Designing a minibinder for an archaeal DUF2087 domain-containing protein

The binder covers a mostly helical surface on its target, an archaeal DUF2087 domain-containing protein. Aromatic and aliphatic side chains share this surface with several charged groups.

Target sequence: MSRLKGLWTILGDIDDPGEREELALVATAIQVHFPDGAVRERSVVEFMAIRFRWPASRTRRRLDALVSLGVLRCTRDLADNWTKVFQVVDRPHVPAAAAVELGA

Starting binder, 93 residues: MSEKERVRERAKRLLRMLGADAPEDFELIDRFVDKGWEEVEKQEDPEKRRDAMFLMVFWGIWAVLAAKDEGSEEAAEEVLEEFRRAARRRRAQ

Co-folded model of the target and the binder:
Amino acid sequence: MSRLKGLWTILGDIDDPGEREELALVATAIQVHFPDGAVRERSVVEFMAIRFRWPASRTRRRLDALVSLGVLRCTRDLADNWTKVFQVVDRPHVPAAAAVELGA
Amino acid sequence: MSEKERVRERAKRLLRMLGADAPEDFELIDRFVDKGWEEVEKQEDPEKRRDAMFLMVFWGIWAVLAAKDEGSEEAAEEVLEEFRRAARRRRAQ
Repeated sequence: MSRLKGLWTILGDIDDPGEREELALVATAIQVHFPDGAVRERSVVEFMAIRFRWPASRTRRRLDALVSLGVLRCTRDLADNWTKVFQVVDRPHVPAAAAVELGA
Repeated sequence: MSEKERVRERAKRLLRMLGADAPEDFELIDRFVDKGWEEVEKQEDPEKRRDAMFLMVFWGIWAVLAAKDEGSEEAAEEVLEEFRRAARRRRAQ
């Protein structure tokens, strides 16, 4: 769960509250259910469809947005027909938490 | 239904959909919301108040998940304090 500490700072700059909620939900779902590494796009799409009844296009849009925001990293798996693979960035905000506040 | 009750119910619904539905998890949501609600009440701007309520829903879920992960409610207290700091920063902007 430590990987989510920077998420609020990143999402706080998003004006649309519906977009913020959907981004937070996708990021949380990935952390809870695919914690150990890269997750295939179709796995996230299936999870959101089954559990939250999201259409695939909504999930893909939110995954792409999370990549643009630096929360996720996206690569393609050449050995699996260039499937998109997502991974939560270990520290989405560059400085370590200690470097952000010295006011302790 | 009050704003506070709506936040509780939303957090519990999302937590259940994420795969956690034990009574102690829901009790932790209730305590998190109760302890943190003062920060929501401090938001004078309606938009910032709605933002604080959104923050509380997800930070409450994260508090439950942290407590389960570490086997300790102390982890949830750390998440609560982080919520308070985040809400204070948002209010000051």

At the start, binder helix 1 meets target E21, A29, H33, R51 and F52. Helix 3 covers a stretch from target L4 to V32, and helix 4 lies beside target K5, W8 and G12.

All structures and outcomes here reflect how a predictive model sees the interface, and none was measured in a laboratory. Each variant is made from the current lead and compared with it, and its substitutions are carried forward only where stated. Residues belong to the binder unless marked as the target's.

1. Q: What does W62G+A86R do? In helix 3, W62 packs against target L4 and L7 and hydrogen-bonds to target T28; in helix 4, A86 touches target W8. A: Predicted binding is greatly improved, and this variant becomes the current lead. The binder shifts, leaving G62 just grazing target W8, while R86 forms a salt bridge with target D13 and a hydrogen bond to the target G12 backbone. Removing the large ring may let helix 3 settle differently, but neither substitution is tested alone.

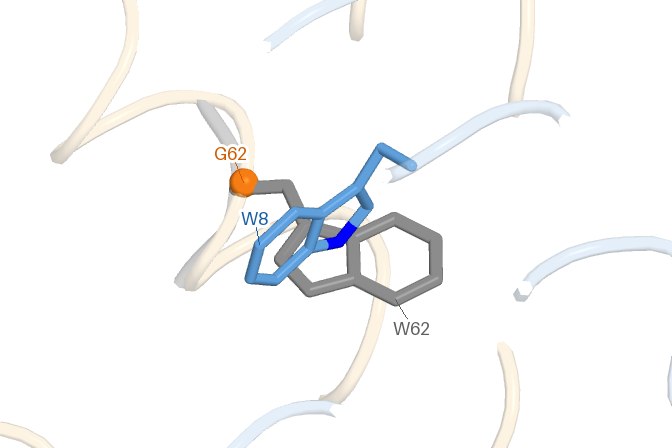
W62G beside target W8, with the old binder laid onto the new pose; the old side chain is gray, the new residue orange and the target blue. Dashes in these pictures mark polar contacts in a single prediction; the text goes by what most predictions agree on, which may be fewer bonds.

2. Q: How does R10M+L55Y+G62R fare? R10 in helix 1 pairs with target E21, while L55 and G62 in helix 3 brush target R20 and W8, respectively. A: It ranks far lower. The binder cannot be placed reliably, so its new contacts are unknown. Crowding at position 62 and the loss of a charge pair are both plausible causes.

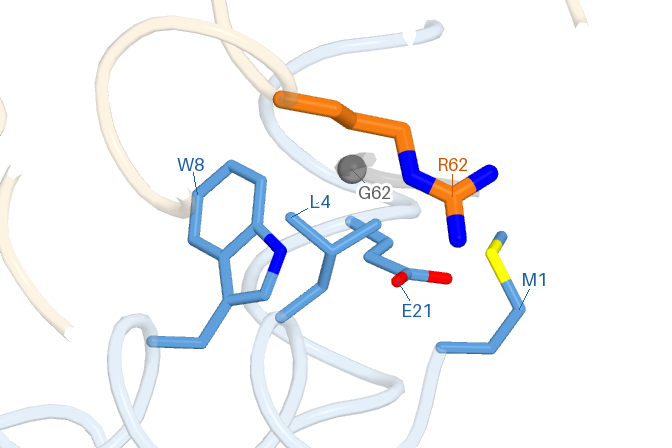
G62R with target M1, L4, W8 and E21.

3. Q: What follows from E78L+R90F in helix 4? E78 has no consistent target partner, and R90 forms a salt bridge with target D15 while lying near the like charge of target R20. A: The calculation strongly disfavors the pair. No dependable arrangement emerges. Replacing two charges with hydrophobic groups may suit this polar edge poorly.

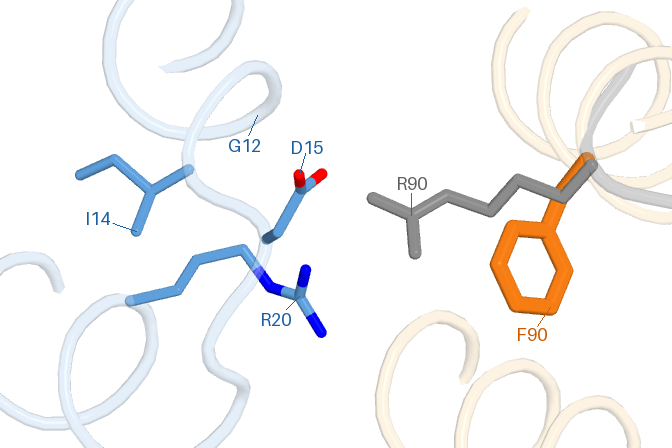
R90F, laid onto the earlier pose, with target G12, I14, D15 and R20.

4. Q: Where does F54Q+E70M+R90I rank? In helix 3, F54 rests on target P17 and E70 on target M1; R90 pairs with target D15. A: It ranks lower. Q54 and M70 keep the same partners, but I90 makes no lasting contact. The cost could lie in the missing salt bridge or in losing an aromatic face against proline.

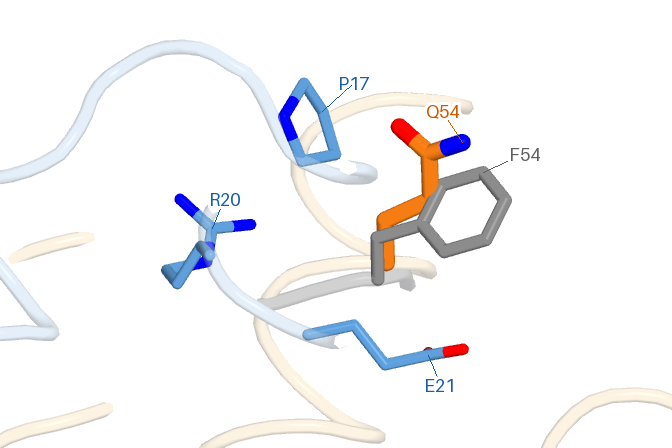
F54Q with target P17, R20 and E21.

5. Q: What is the effect of A66K, at a helix 3 alanine that touches target M1? A: Predicted binding is sharply reduced. The binder's placement becomes uncertain. A positive side chain may be unwelcome so near the target's amino terminus and its R3 and K5.

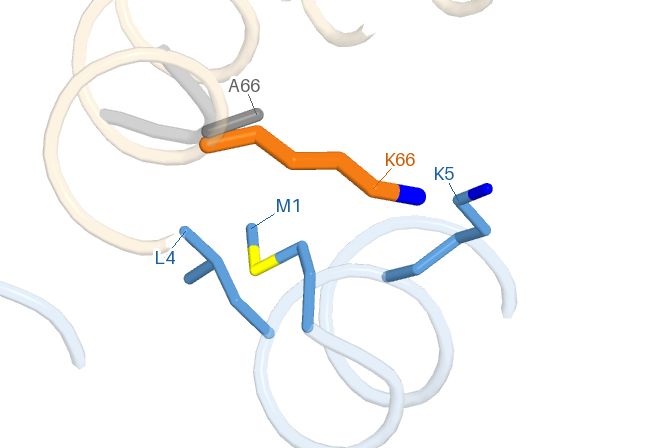
A66K, laid onto the earlier pose, with target M1, L4 and K5.

6. Q: How does L65T compare, given that this helix 3 leucine lies against target W8 and T28? A: The variant ranks far lower. T65 only skims target V32. Elsewhere, L14 leaves target E21, and the backbone hydrogen bonds from L18 to target H33 and from F58 to target W8 disappear. Threonine is probably too short and polar to fill a space that helps seat the whole binder.

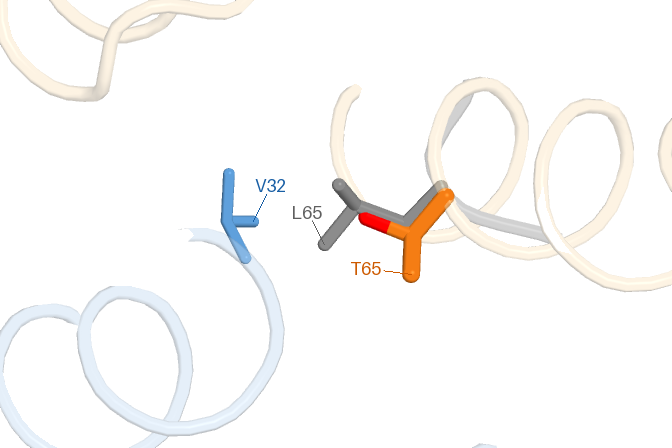
L65T near target V32, with the old binder laid onto the new pose.

7. Q: What happens with M17Y+L55A+V79F? M17 in helix 1 touches target F52 and has a backbone hydrogen bond to target R51. L55 grazes target R20, and V79 in helix 4 has no regular partner. A: Predicted binding is improved, and all three substitutions enter the current lead. Y17 and A55 keep the earlier contacts, while F79 reaches target L4, K5 and W8. That added packing may explain the gain, though it is not isolated. The gain comes despite L65 parting from target W8 and R90 from target D15; R90 also escapes the like charge of target R20.

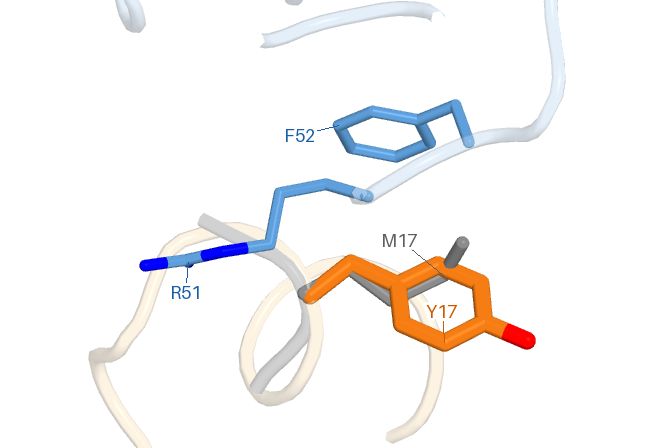
M17Y with target R51 and F52.

8. Q: What does R10H do at the salt bridge with target E21? A: Predicted binding is essentially unchanged. H10 hydrogen-bonds to the same glutamate, suggesting that a polar partner can stand in for a full charge pair.

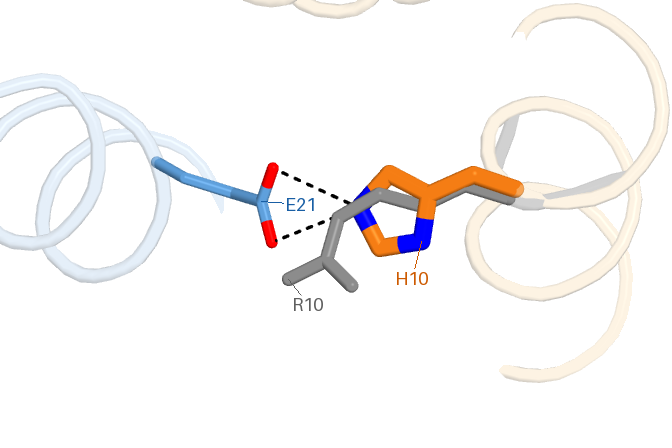
R10H with target E21.

9. Q: How does R10Y+F58V+G62Y rank? R10 pairs with target E21, and G62 brushes target W8. F58 in helix 3 sits among target W8, L11, G12, R20 and A24, with a backbone hydrogen bond to that tryptophan. A: It ranks far below the current lead. No trustworthy pose results. Valine may underfill the pocket while tyrosine crowds position 62, but the three effects cannot be separated.

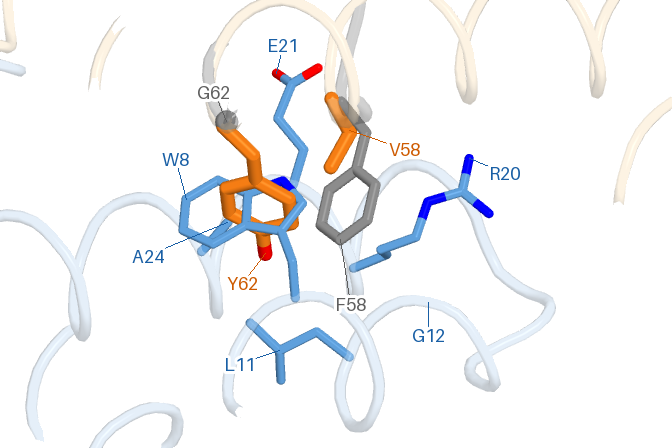
F58V+G62Y, laid onto the earlier pose, with target W8, L11, G12, R20, E21 and A24.

10. Q: What comes of R10A+G19L+G62L? R10 pairs with target E21, the loop residue G19 lightly touches target R51, and G62 grazes target W8. A: The calculation heavily disfavors it. The binder's position is unresolved. Every variant that enlarges G62 has fared badly, which suggests limited room, although each also alters R10.

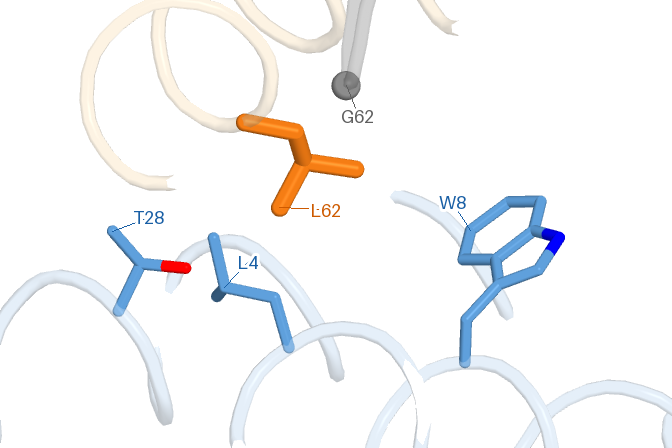
G62L with target L4, W8 and T28.

11. Q: Where does Y17H+F79V stand? Y17 contacts target R51 and F52, and F79 covers target L4, K5 and W8. A: It ranks about level with the current lead. H17 keeps both partners and adds a hydrogen bond to the target R51 backbone. V79 loses steady contact, but W59 now meets target G12 and L65 meets target L4 and W8. These gains may offset the missing ring.

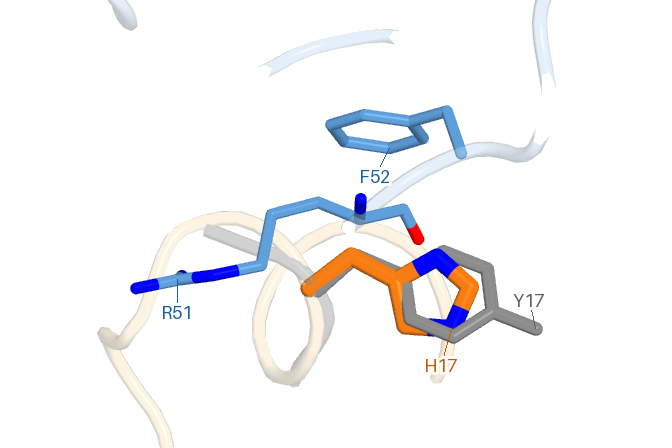
Y17H with target R51 and F52.

12. Q: What does F58W do in the pocket lined by target W8, L11, G12, R20 and A24? A: Predicted binding is greatly reduced. W58 keeps these neighbors and even adds a hydrogen bond to the target W8 backbone. However, Y17 loses its backbone bond to target R51, and L18 loses its hold on target H33 and F52. The larger ring may lever helix 1 out of position.

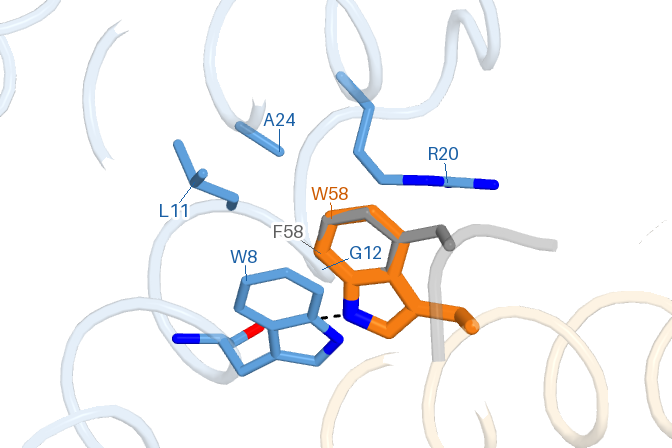
F58W with target W8, L11, G12, R20 and A24.

13. Q: How does L18F+F58L fare? L18 in helix 1 lies against target L25, T28 and F52, with a backbone hydrogen bond to target H33; F58 fills the pocket beside target W8. A: This pair ranks much lower. F18 touches target L25, T28 and A29 but misses target H33 and F52, and L58 retains only target W8 and R20. A new salt bridge from D51 to target R20 apparently cannot make up for a poorer fit at one or both sites.

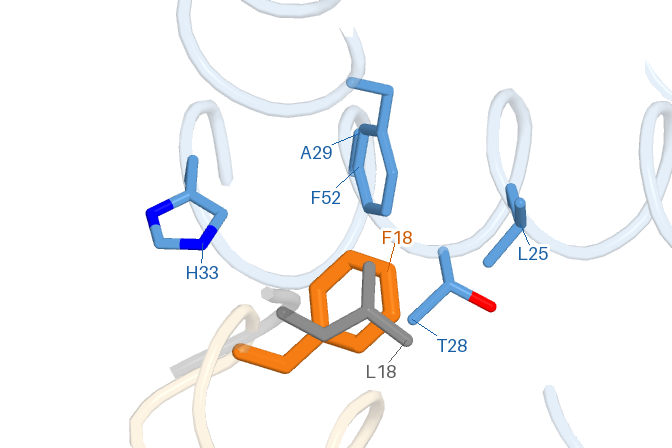
L18F with target L25, T28, A29, H33 and F52.

14. Q: What is the effect of A20L, at a loop residue with no consistent target contact? A: The calculation favors it, and it joins the current lead. L20 reaches target V32, while L18 gains target A29 and L65 gains target L4 and W8. The longer nonpolar side chain probably extends the hydrophobic patch and steadies the packing nearby.

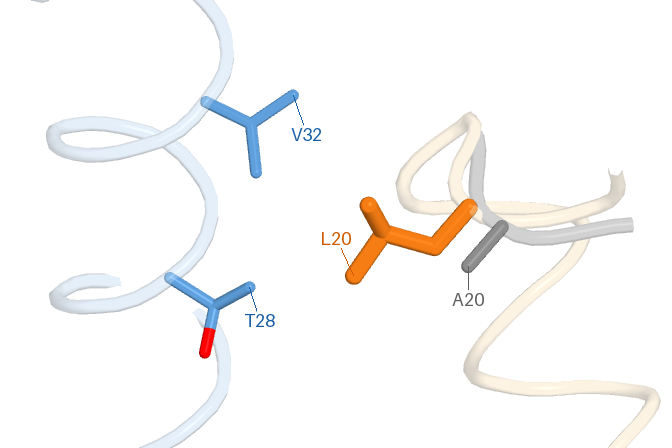
A20L with target T28 and V32.

15. Q: What follows from F54R+F79V+R86I? F54 rests on target P17, F79 covers target L4, K5 and W8, and R86 bonds to target G12 and D13. A: Predicted binding is reduced. R54 keeps target P17 and pairs with target E21, V79 touches target M1, and I86 has no stable partner. Since F79V was tolerated in variant 11, suspicion falls more on the lost polar bonds at 86 or the lost ring at 54.

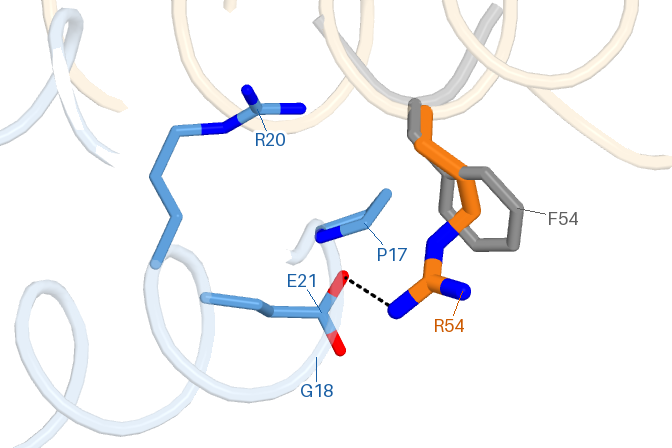
F54R with target P17, G18, R20 and E21.

16. Q: How does A66F compare, now that A66 only brushes target L4? A: The ranking is about the same. F66 lies against target S2, L4 and K5, and E78 pairs with target K5. In exchange, D69, E70 and F79 lose contacts with target R3, S2 and L4, respectively, so gains and losses may cancel. Tolerance of a ring hints that charge, more than size, hurt A66K, though that was in an earlier lead.

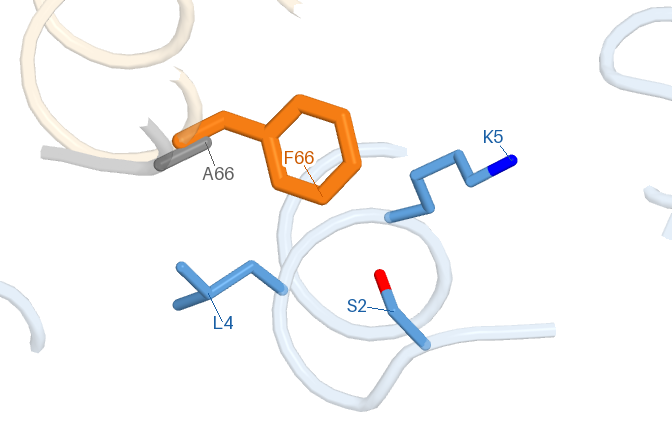
A66F with target S2, L4 and K5.

17. Q: What does R86K do, where arginine bonds to target D13 and the target G12 backbone? A: The calculation shows no clear preference. K86 keeps the salt bridge without the backbone bond, suggesting that positive charge is the more useful feature.

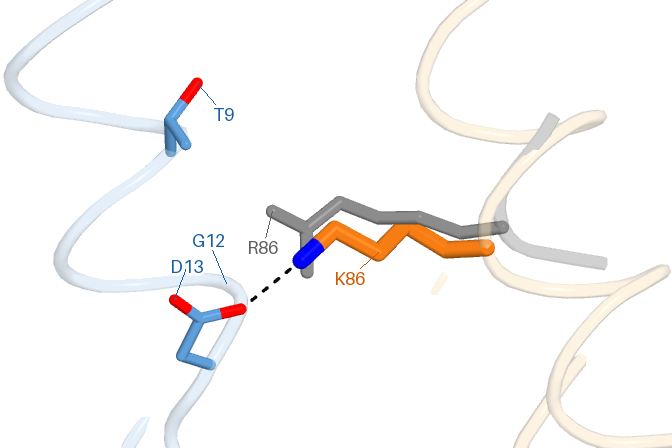
R86K with target T9, G12 and D13.

18. Q: What happens with Y17K, at the tyrosine that contacts target R51 and F52? A: Predicted binding is about unchanged. K17 preserves both the backbone hydrogen bond and the packing. Methionine, tyrosine, histidine and lysine all make these contacts, probably because the bond needs no particular side chain and either a chain or a ring can lie against target F52.

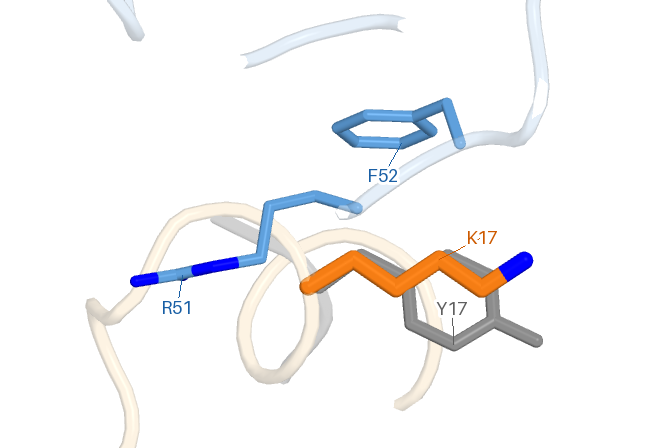
Y17K with target R51 and F52.

The best design overall is variant 14, which carries M17Y+A20L+L55A+W62G+V79F+A86R. It ranks far higher than the start, and its interface is predicted with confidence.

Final sequence: MSEKERVRERAKRLLRYLGLDAPEDFELIDRFVDKGWEEVEKQEDPEKRRDAMFAMVFWGIGAVLAAKDEGSEEAAEEFLEEFRRRARRRRAQ

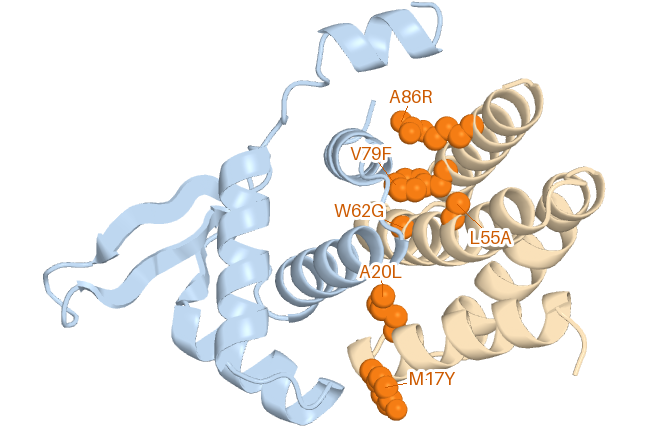
The whole final complex, with the target pale blue, the binder pale orange and the side chains that differ from the start as orange spheres.

Against this target, the predictions favor a closely fitted hydrophobic center: phenylalanine at binder position 58 in the pocket beside target W8, leucine at 65 across target L4, W8 and T28, and leucines at 18 and 20 against target L25, F52 and V32. Glycine is favored at 62, though that evidence comes only from combined substitutions. Around this center, the higher-ranked designs have a positive residue at 86 for target D13, a hydrogen-bond donor at 10 for target E21, and a ring at 54 against target P17. Position 17 accepts varied side chains, and phenylalanine at 79 adds packing but appears dispensable.

The predictions disfavor tryptophan at 58, threonine at 65 and lysine at 66, as well as combinations that shrink 58, enlarge 18 or 62, or replace helix 4 charges with hydrophobic groups. They favor an added contact most clearly when the rest of the interface stays seated.